Engineer: The target is a glutaredoxin from Porcincola intestinalis: MKQVKAFILSGCPYCKKARLAYNELCENNASYREVPVDWILEDQQPDIADQYDYYYTPTMYVDEQKVYESHPGQTYEEIRDEVEKVLKAALA

The starting binder is a nanobody: EVQLVESGGGVVQPGGSLRLSCVASRITFEESNNAWYRQTPGNQRDWLATILTDGTKKYADSVKGRFTVSRDNAKNTVYLQMNSLRPEDTALYYCRDLFFQYWGQGTLVTVSS

Predicted complex (target, then binder):
């Protein structure tokens, strides 16, 4: 089972939606709860975040390979689909 | 629409100083964490400094002791004071709002003898 690193920023609306989507997915599928997810606050740990190549949060890596990077204008449903793709990639 | 505009870049000799400014429209810097980055051609951006809403400041090791980030809430402006500049500090410098994640257009700093 692969590890997920999820880079977020404090107060970021897209990051809040990604967290809500993650919780929803885990409530509806217990297998998703088994995926180890490390939620990393870029603004608190900018030195860690600087080692990764992204411009927008949330950004999610599966075993150091970027699977999802946010962009402006994403809906909750779009974000949930991307988070599910990340969780599925980690379970594969 | 939200805009972040950097200014204060220019050409300076090694050992010199510059102060960069980042002015925001339509967002309030007082309520947001802010950061400075730089980028050279063909490379990823490098994080330099972060200022949190509570005034906490964080710096990359490469600039600690030489660069200072600050914020003037009355002017809705974030600053980067750059001292003891070196040729390797030559780059395009960006500010970023960490709440809505707006990026500025960048201001060029050239340090050359």
């Amino acid at each position: 089972m692969k590890q997920v690193k999820a880079f977020i920023l404090s107060g970021c609306p897209y990051c809040k939606k990604a967290r809500l989507a993650y919780n929803e997915l885990c409530e509806n599928n217990a297998s998703y709860r088994e995926v180890p997810v490390d939620w990393i606050l870029e603004d608190q740990q900018p030195d860690i975040a600087d080692q990764y190549d992204y411009y927008y949060t949330p950004t999610m890596y599966v075993d150091e390979q970027k699977v999802y990077e946010s962009h402006p204008g994403q809906t909750y449903e779009e974000i949930r689909d991307e988070v599910e793709k990340v969780l599925k990639a980690a379970l594969a | 629409e939200v805009q972040l505009v950097e200014s204060g870049g220019g050409v300076v000799q090694p050992g010199g100083s510059l102060r960069l400014s980042c002015v925001a429209s339509r967002i309030t810097f007082e309520e947001s964490n802010n950061a400075w980055y730089r980028q050279t051609p063909g490379n990823q951006r490098d994080w330099l400094a972060t200022i949190l809403t509570d005034g906490t400041k964080k710096y990359a090791d490469s600039v600690k002791g030489r660069f200072t980030v600050s914020r003037d809430n009355a002017k809705n402006t974030v600053y980067l004071q750059m001292n003891s500049l070196r040729p390797e500090d030559t780059a395009l410098y960006y500010c970023r709002d960490l709440f809505f994640q707006y990026w500025g257009q960048g201001t060029l700093v050239t340090v050359s003898s």

Numbering each chain sequentially, with no antibody scheme, how does the binder sit?

Analyst: Every structure and binding effect here is inferred by computation, not observed. In CDR3, binder L98 rests on target L9, F99 on target G11 and P13, and Q101 hydrogen-bonds to target T57. Binder R96 forms a salt bridge with target E42 and a hydrogen bond to the backbone of target Y55. The framework joins in: binder Y37 hydrogen-bonds to target E42, R45 and W103 lie against target Y55, and W47 covers target P46, D47 and D50. From the other loops, binder N33 hydrogen-bonds to target D43, and K58 to the backbone of target Q44.

Engineer: The first step edits the binder with F99Y. Is its predicted effect on affinity enhancing, neutral or detrimental?

Analyst: Neutral. The tyrosine stays against target G11 and hydrogen-bonds to its backbone, but gives up the phenylalanine's contact with target P13. Gain and loss may cancel. The starting design remains the incumbent, our best so far.

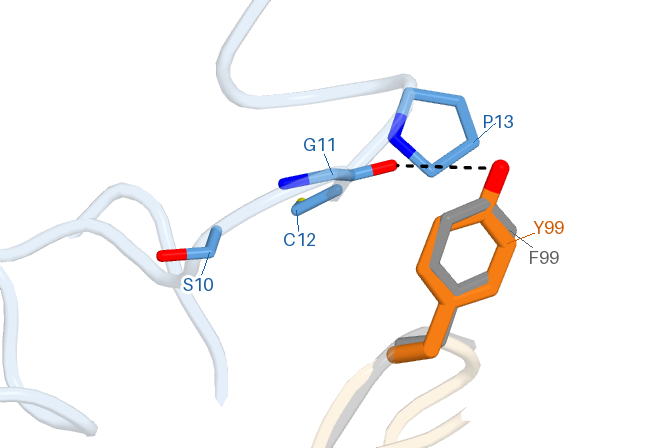
F99Y beside target G11 and P13, with the old side chain gray, the new one orange and target residues blue. Each close-up shows one of several predicted models, with close polar atoms joined by dashes; a bond that most other predictions lack is treated as absent in the text.

Engineer: With L52H, F99T and Q101N, is the binder predicted to become less sticky?

Analyst: Yes, far less, with no reliable pose. Binder L52, in CDR2, only grazed target D43 and Q44, but F99 covered target G11 and P13, and Q101 held target T57. Shorter side chains may fail to reach those partners, though no edit is isolated.

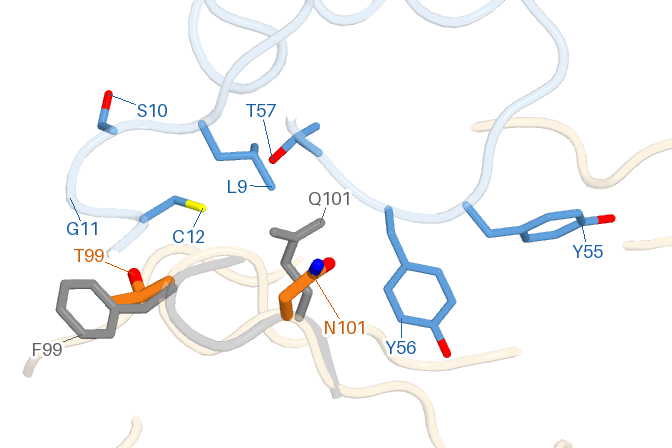
Q101N and F99T, overlaid on the earlier pose, near target G11, Y56 and T57.

Engineer: Is the interaction likely to be reinforced by F100V?

Analyst: No, likely badly undermined, with no dependable placement. Binder F100 has no steady target contact, so lost contacts cannot explain it. Perhaps its ring supports the shape of CDR3 in a way that small, branched valine cannot.

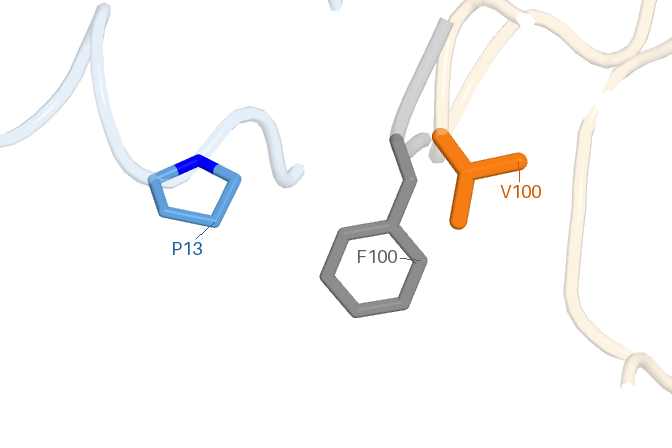
F100V near target P13.

Engineer: Can the variant with T56S, F99Y and F100Y out-bind the incumbent?

Analyst: It is predicted to, and becomes the new incumbent. Binder Y99 covers target G11 and P13 as phenylalanine did, while Y100 now brushes target Y14 and P72. Position 56, in CDR2, stays out of contact, and binder K58 loses its bond to target Q44. Since F99Y alone was neutral, the gain may come from the other edits or the combination.

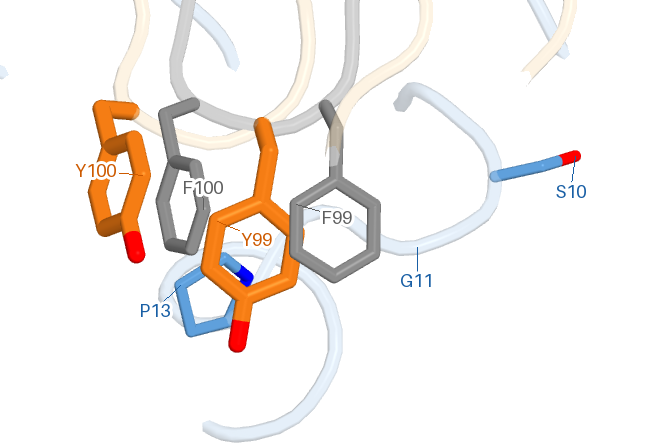
F99Y and F100Y near target S10, G11 and P13.

Engineer: Verdict on L98K?

Analyst: Detrimental, in the prediction. Lysine keeps leucine's contact with target L9 and adds salt bridges to target E42 and D43, while binder K58 bonds to the D43 backbone. But binder Q39 loses its hydrogen bond to target Y55, and W47 its backbone bond to target D50. The new pairings may pull the framework out of position, or fail to repay the cost of stripping water from a charge.

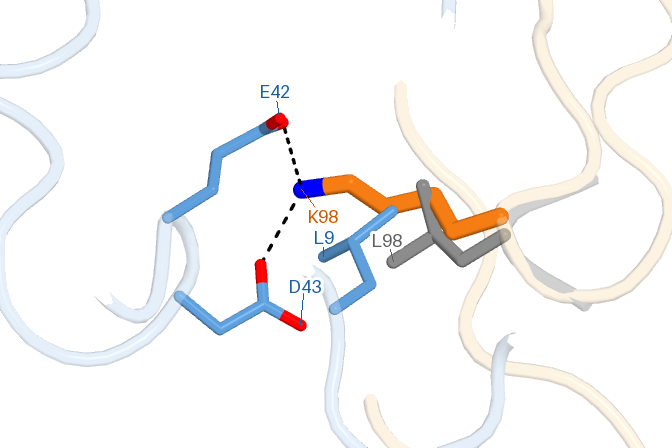
L98K with target L9, E42 and D43.

Engineer: Would the Y100R variant be expected to bind better or worse than the incumbent?

Analyst: Worse. Arginine loses the light touch on target Y14 and P72, and neighboring binder Y99 slips off target P13, although K58 regains its bond to target Q44. As with valine, the result suggests that a ring here helps arrange the loop.

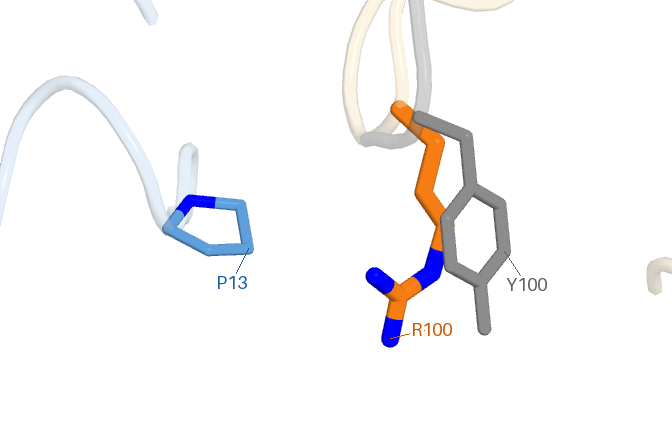
Y100R near target P13.

Engineer: How would you classify the predicted effect of F29L?

Analyst: Enhancing, so it joins the incumbent. Neither phenylalanine nor leucine at this CDR1 position touches the target steadily, and the contacts offer no explanation. The smaller hydrophobic side chain may alter packing within the binder.

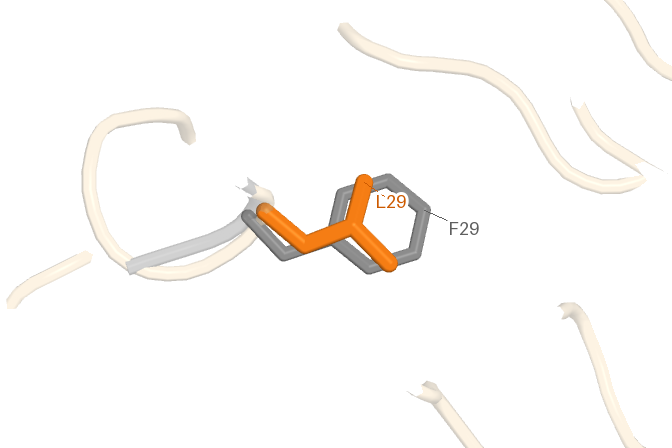
F29L, with no target residue close enough to draw.

Engineer: Do K58G, L98F and Y99S make the modelled binder less sticky?

Analyst: Yes, much less, and its position becomes uncertain. Binder K58 only skimmed target D43, but L98 sat on target L9 and Y99 on target G11 and P13. Enlarging one CDR3 side chain while stripping the ring from the next could spoil that fit, and glycine may loosen CDR2.

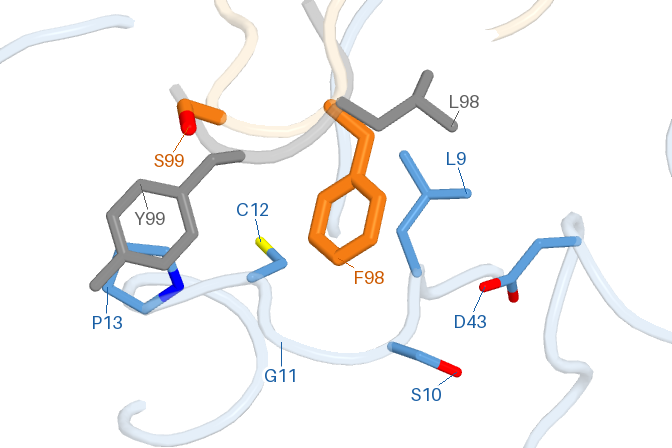
L98F and Y99S near target L9, G11, P13 and D43.

Engineer: Are E30G, L52T and K57L likely to reinforce the interaction?

Analyst: Yes, likely reinforced, and all three enter the incumbent. These CDR1 and CDR2 positions have no steady target contact before or after. Elsewhere, binder R45 gains a salt bridge to target D50. That suggests an indirect change in how the framework sits, which cannot be assigned to one edit.

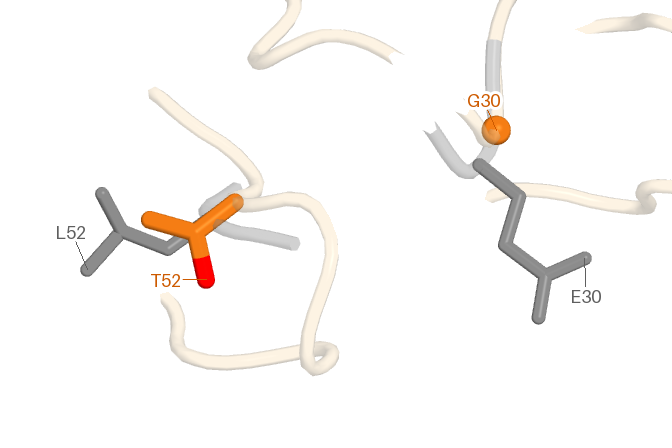
E30G and L52T, with no target residue close enough to draw.

Engineer: Can T28I, N33D and Y100P together out-bind the incumbent?

Analyst: No, they are predicted to fall far short, without a credible pose. Binder T28 and N33, in CDR1, have no steady contact in the incumbent, and Y100 only brushes target Y14 and P72. Proline removes the ring and constrains the backbone, while aspartate may bring negative charge near target D43. Either could contribute.

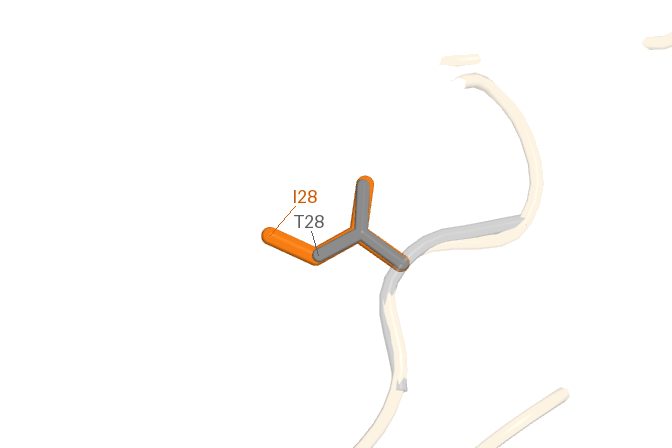
T28I, overlaid on the earlier pose, with no target residue close enough to draw.

Engineer: What is the verdict on L98I, Y99I and Y100N?

Analyst: Strongly detrimental, as modelled. Binder I98 keeps target L9 and adds C12, but I99 retains only target P13, and N100 just grazes target P72. Despite new contacts from binder N33, Y37 and W47, Q101 loses its side-chain grip on target T57 and R45 its salt bridge to target D50. Removing both rings may reseat the whole interface.

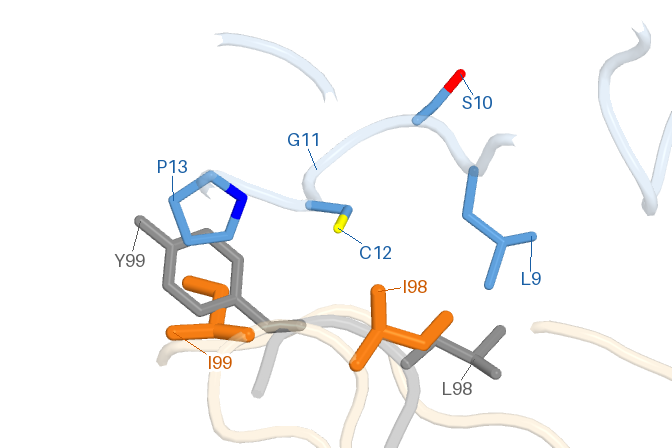
Y99I and L98I beside target L9, G11, C12 and P13.

Engineer: With K58E, R96Q and Y102D, is predicted binding better or worse?

Analyst: Far worse, and no pose is trustworthy. Glutamine cannot keep binder R96's salt bridge to target E42, aspartate replaces the CDR3 ring lying on target P72, and glutamate replaces a lysine near target D43. Every edit makes the binder more negative, which probably suits this acidic surface poorly.

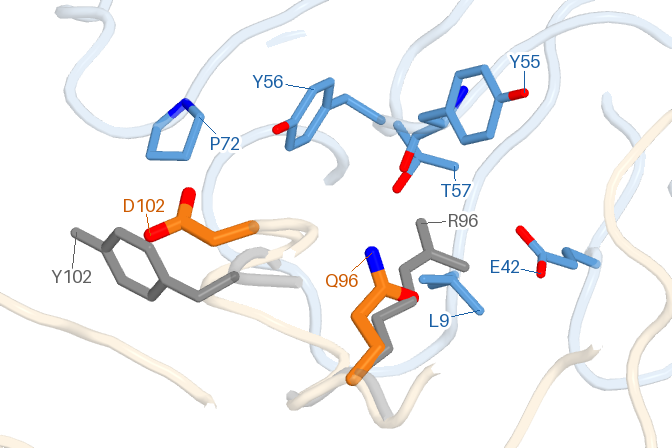
R96Q and Y102D, overlaid on the earlier pose, near target E42, Y55 and P72.

Engineer: Are E31L, N34V and Y100P predicted to be enhancing, neutral or detrimental?

Analyst: Heavily detrimental, with no settled pose. Binder E31 and N34, in CDR1, had no steady target contact. Proline again replaces the ring beside target Y14 and P72, making it a suspect, but the new hydrophobic residues could also disturb CDR1.

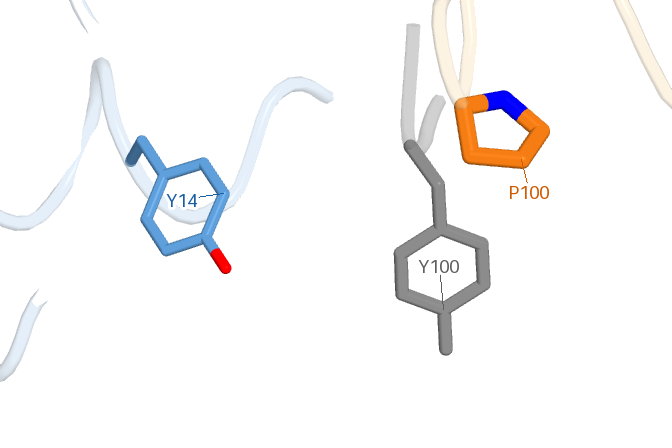
Y100P near target Y14.

Engineer: Would you expect a less sticky binder with K58V, Y99F and Y102R?

Analyst: Yes, far less sticky, and it cannot be placed with confidence. Phenylalanine at 99 already covered target G11 and P13 in the starting design. Suspicion therefore falls more on trading binder Y102's ring on target P72 for a flexible charge, or losing K58 near target D43.

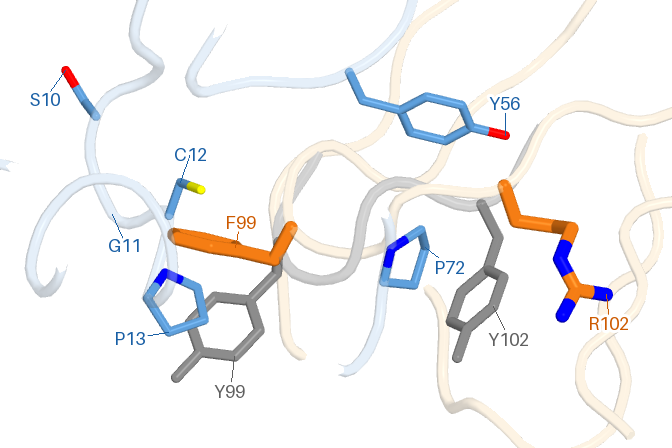
Y99F and Y102R, overlaid on the earlier pose, near target G11, P13 and P72.

Engineer: Is the interaction likely to be strengthened by L98F, Y99T and Y100W?

Analyst: No, likely weakened. Binder F98 keeps target L9 and adds D43, but T99 only skims target G11 through Y14. Binder W100 leaves target Y14 and P72 to lie on P13. Binder Q101 gains target C12, while R45 loses a backbone bond to target A49. Tryptophan may partly replace the ring missing from 99.

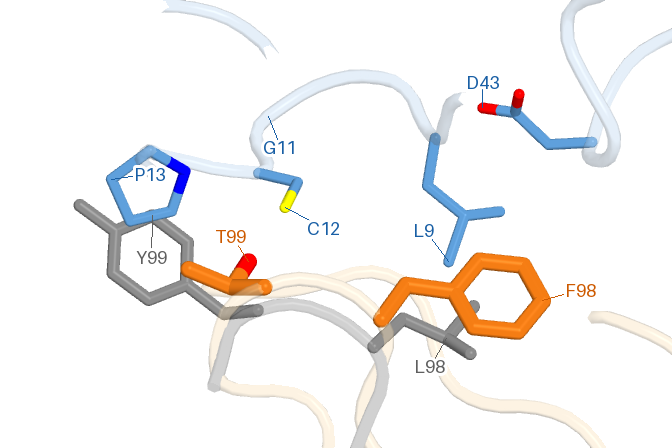
Y99T and L98F beside target L9, G11, P13 and D43.

Engineer: Can a variant with R96L, L98Y and Y100N out-bind the incumbent?

Analyst: No, it falls far short in the prediction and has no convincing pose. Leucine cannot make binder R96's side-chain bonds to target E42 and Y55. Tyrosine adds bulk by target L9, and asparagine removes the ring near target Y14 and P72. Their separate costs are unknown.

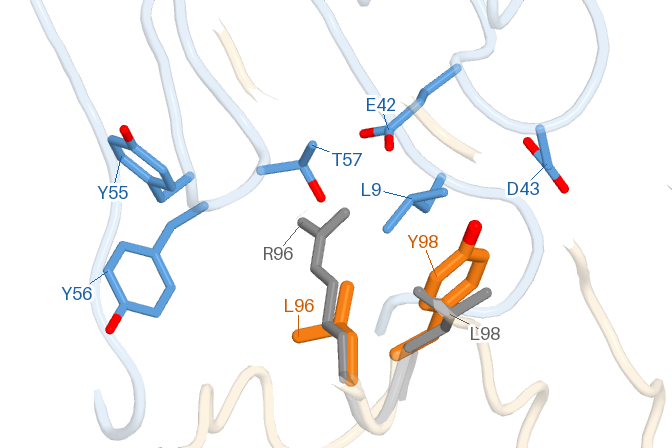
L98Y and R96L, overlaid on the earlier pose, near target L9, E42 and Y55.

Engineer: Your verdict on R96N, Y99G and Y100P?

Analyst: Predicted to be severely detrimental, with the placement unresolved. The binder loses its CDR3 charge facing target E42, its cover over target G11 and P13, and the ring at 100. Adjacent glycine and proline could also reshape the loop.

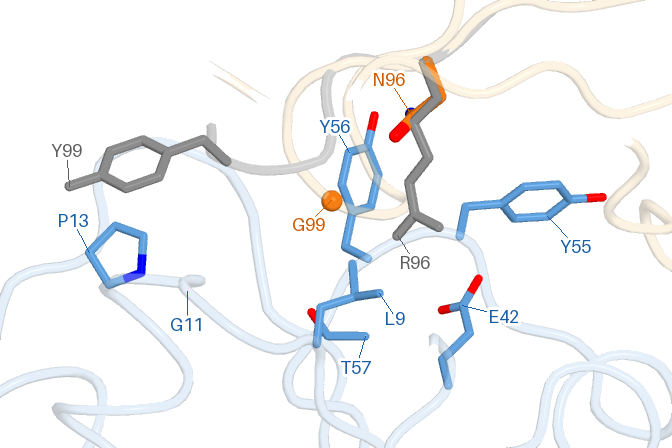
Y99G and R96N, overlaid on the earlier pose, near target G11, P13 and E42.

Engineer: Would T28I, S32V and T52Y give better or worse predicted binding?

Analyst: Worse. The CDR1 positions stay out of contact. Binder Y52 now grazes target D43, and K58 bonds to that residue's backbone. However, binder Q44 leaves target Y52, and R45 loses target A49 and Y55. The bulkier CDR2 may tilt the framework away, though that edit is not isolated.

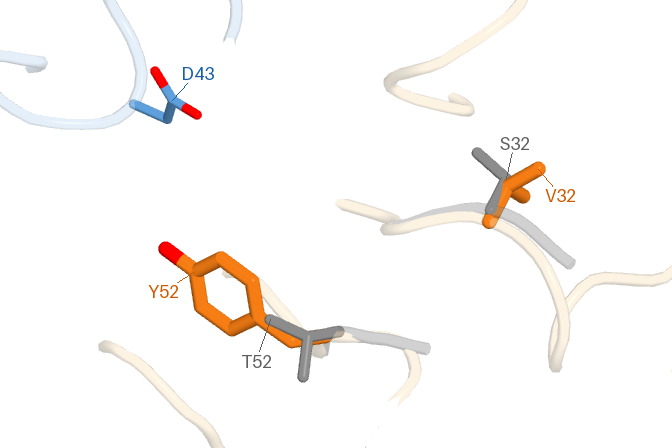
T52Y and S32V near target D43.

Engineer: Which design is best overall?

Analyst: The incumbent carrying F29L, E30G, L52T, T56S, K57L, F99Y and F100Y. It is predicted to bind far better than the start, with moderate confidence in its interface.

Its sequence is: EVQLVESGGGVVQPGGSLRLSCVASRITLGESNNAWYRQTPGNQRDWLATITTDGSLKYADSVKGRFTVSRDNAKNTVYLQMNSLRPEDTALYYCRDLYYQYWGQGTLVTVSS

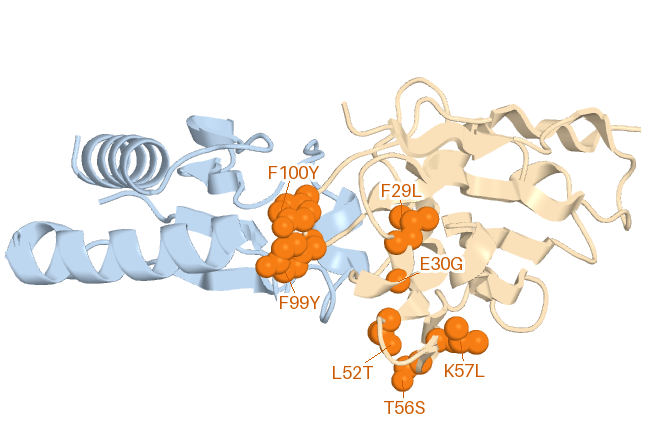
The final complex, with the target pale blue, the binder pale orange and side chains that differ from the start as orange spheres.

Engineer: What does this target want from a binder?

Analyst: The predictions favor positive and polar side chains at its acidic patch: binder R96 and Y37 against target E42, and R45 against target E42 and D50. They favor keeping binder W47 on target P46, Q39 and W103 at target Y55, and Q101 bonded to target T57, although these were not tested singly.

In CDR3 they favor leucine at 98 on target L9, an aromatic at 99 over target G11 and P13, and tyrosines at 100 and 102 toward target P72. The ring at 100 appears to matter despite little contact, and changes in CDR1 and CDR2 can help without touching the target.

They disfavor lysine at 98 and valine or arginine at 100. On the weaker evidence of combined edits, they also disfavor proline at 100, small residues at 99, replacing R96 or Y102, and adding negative charge near the acidic patch.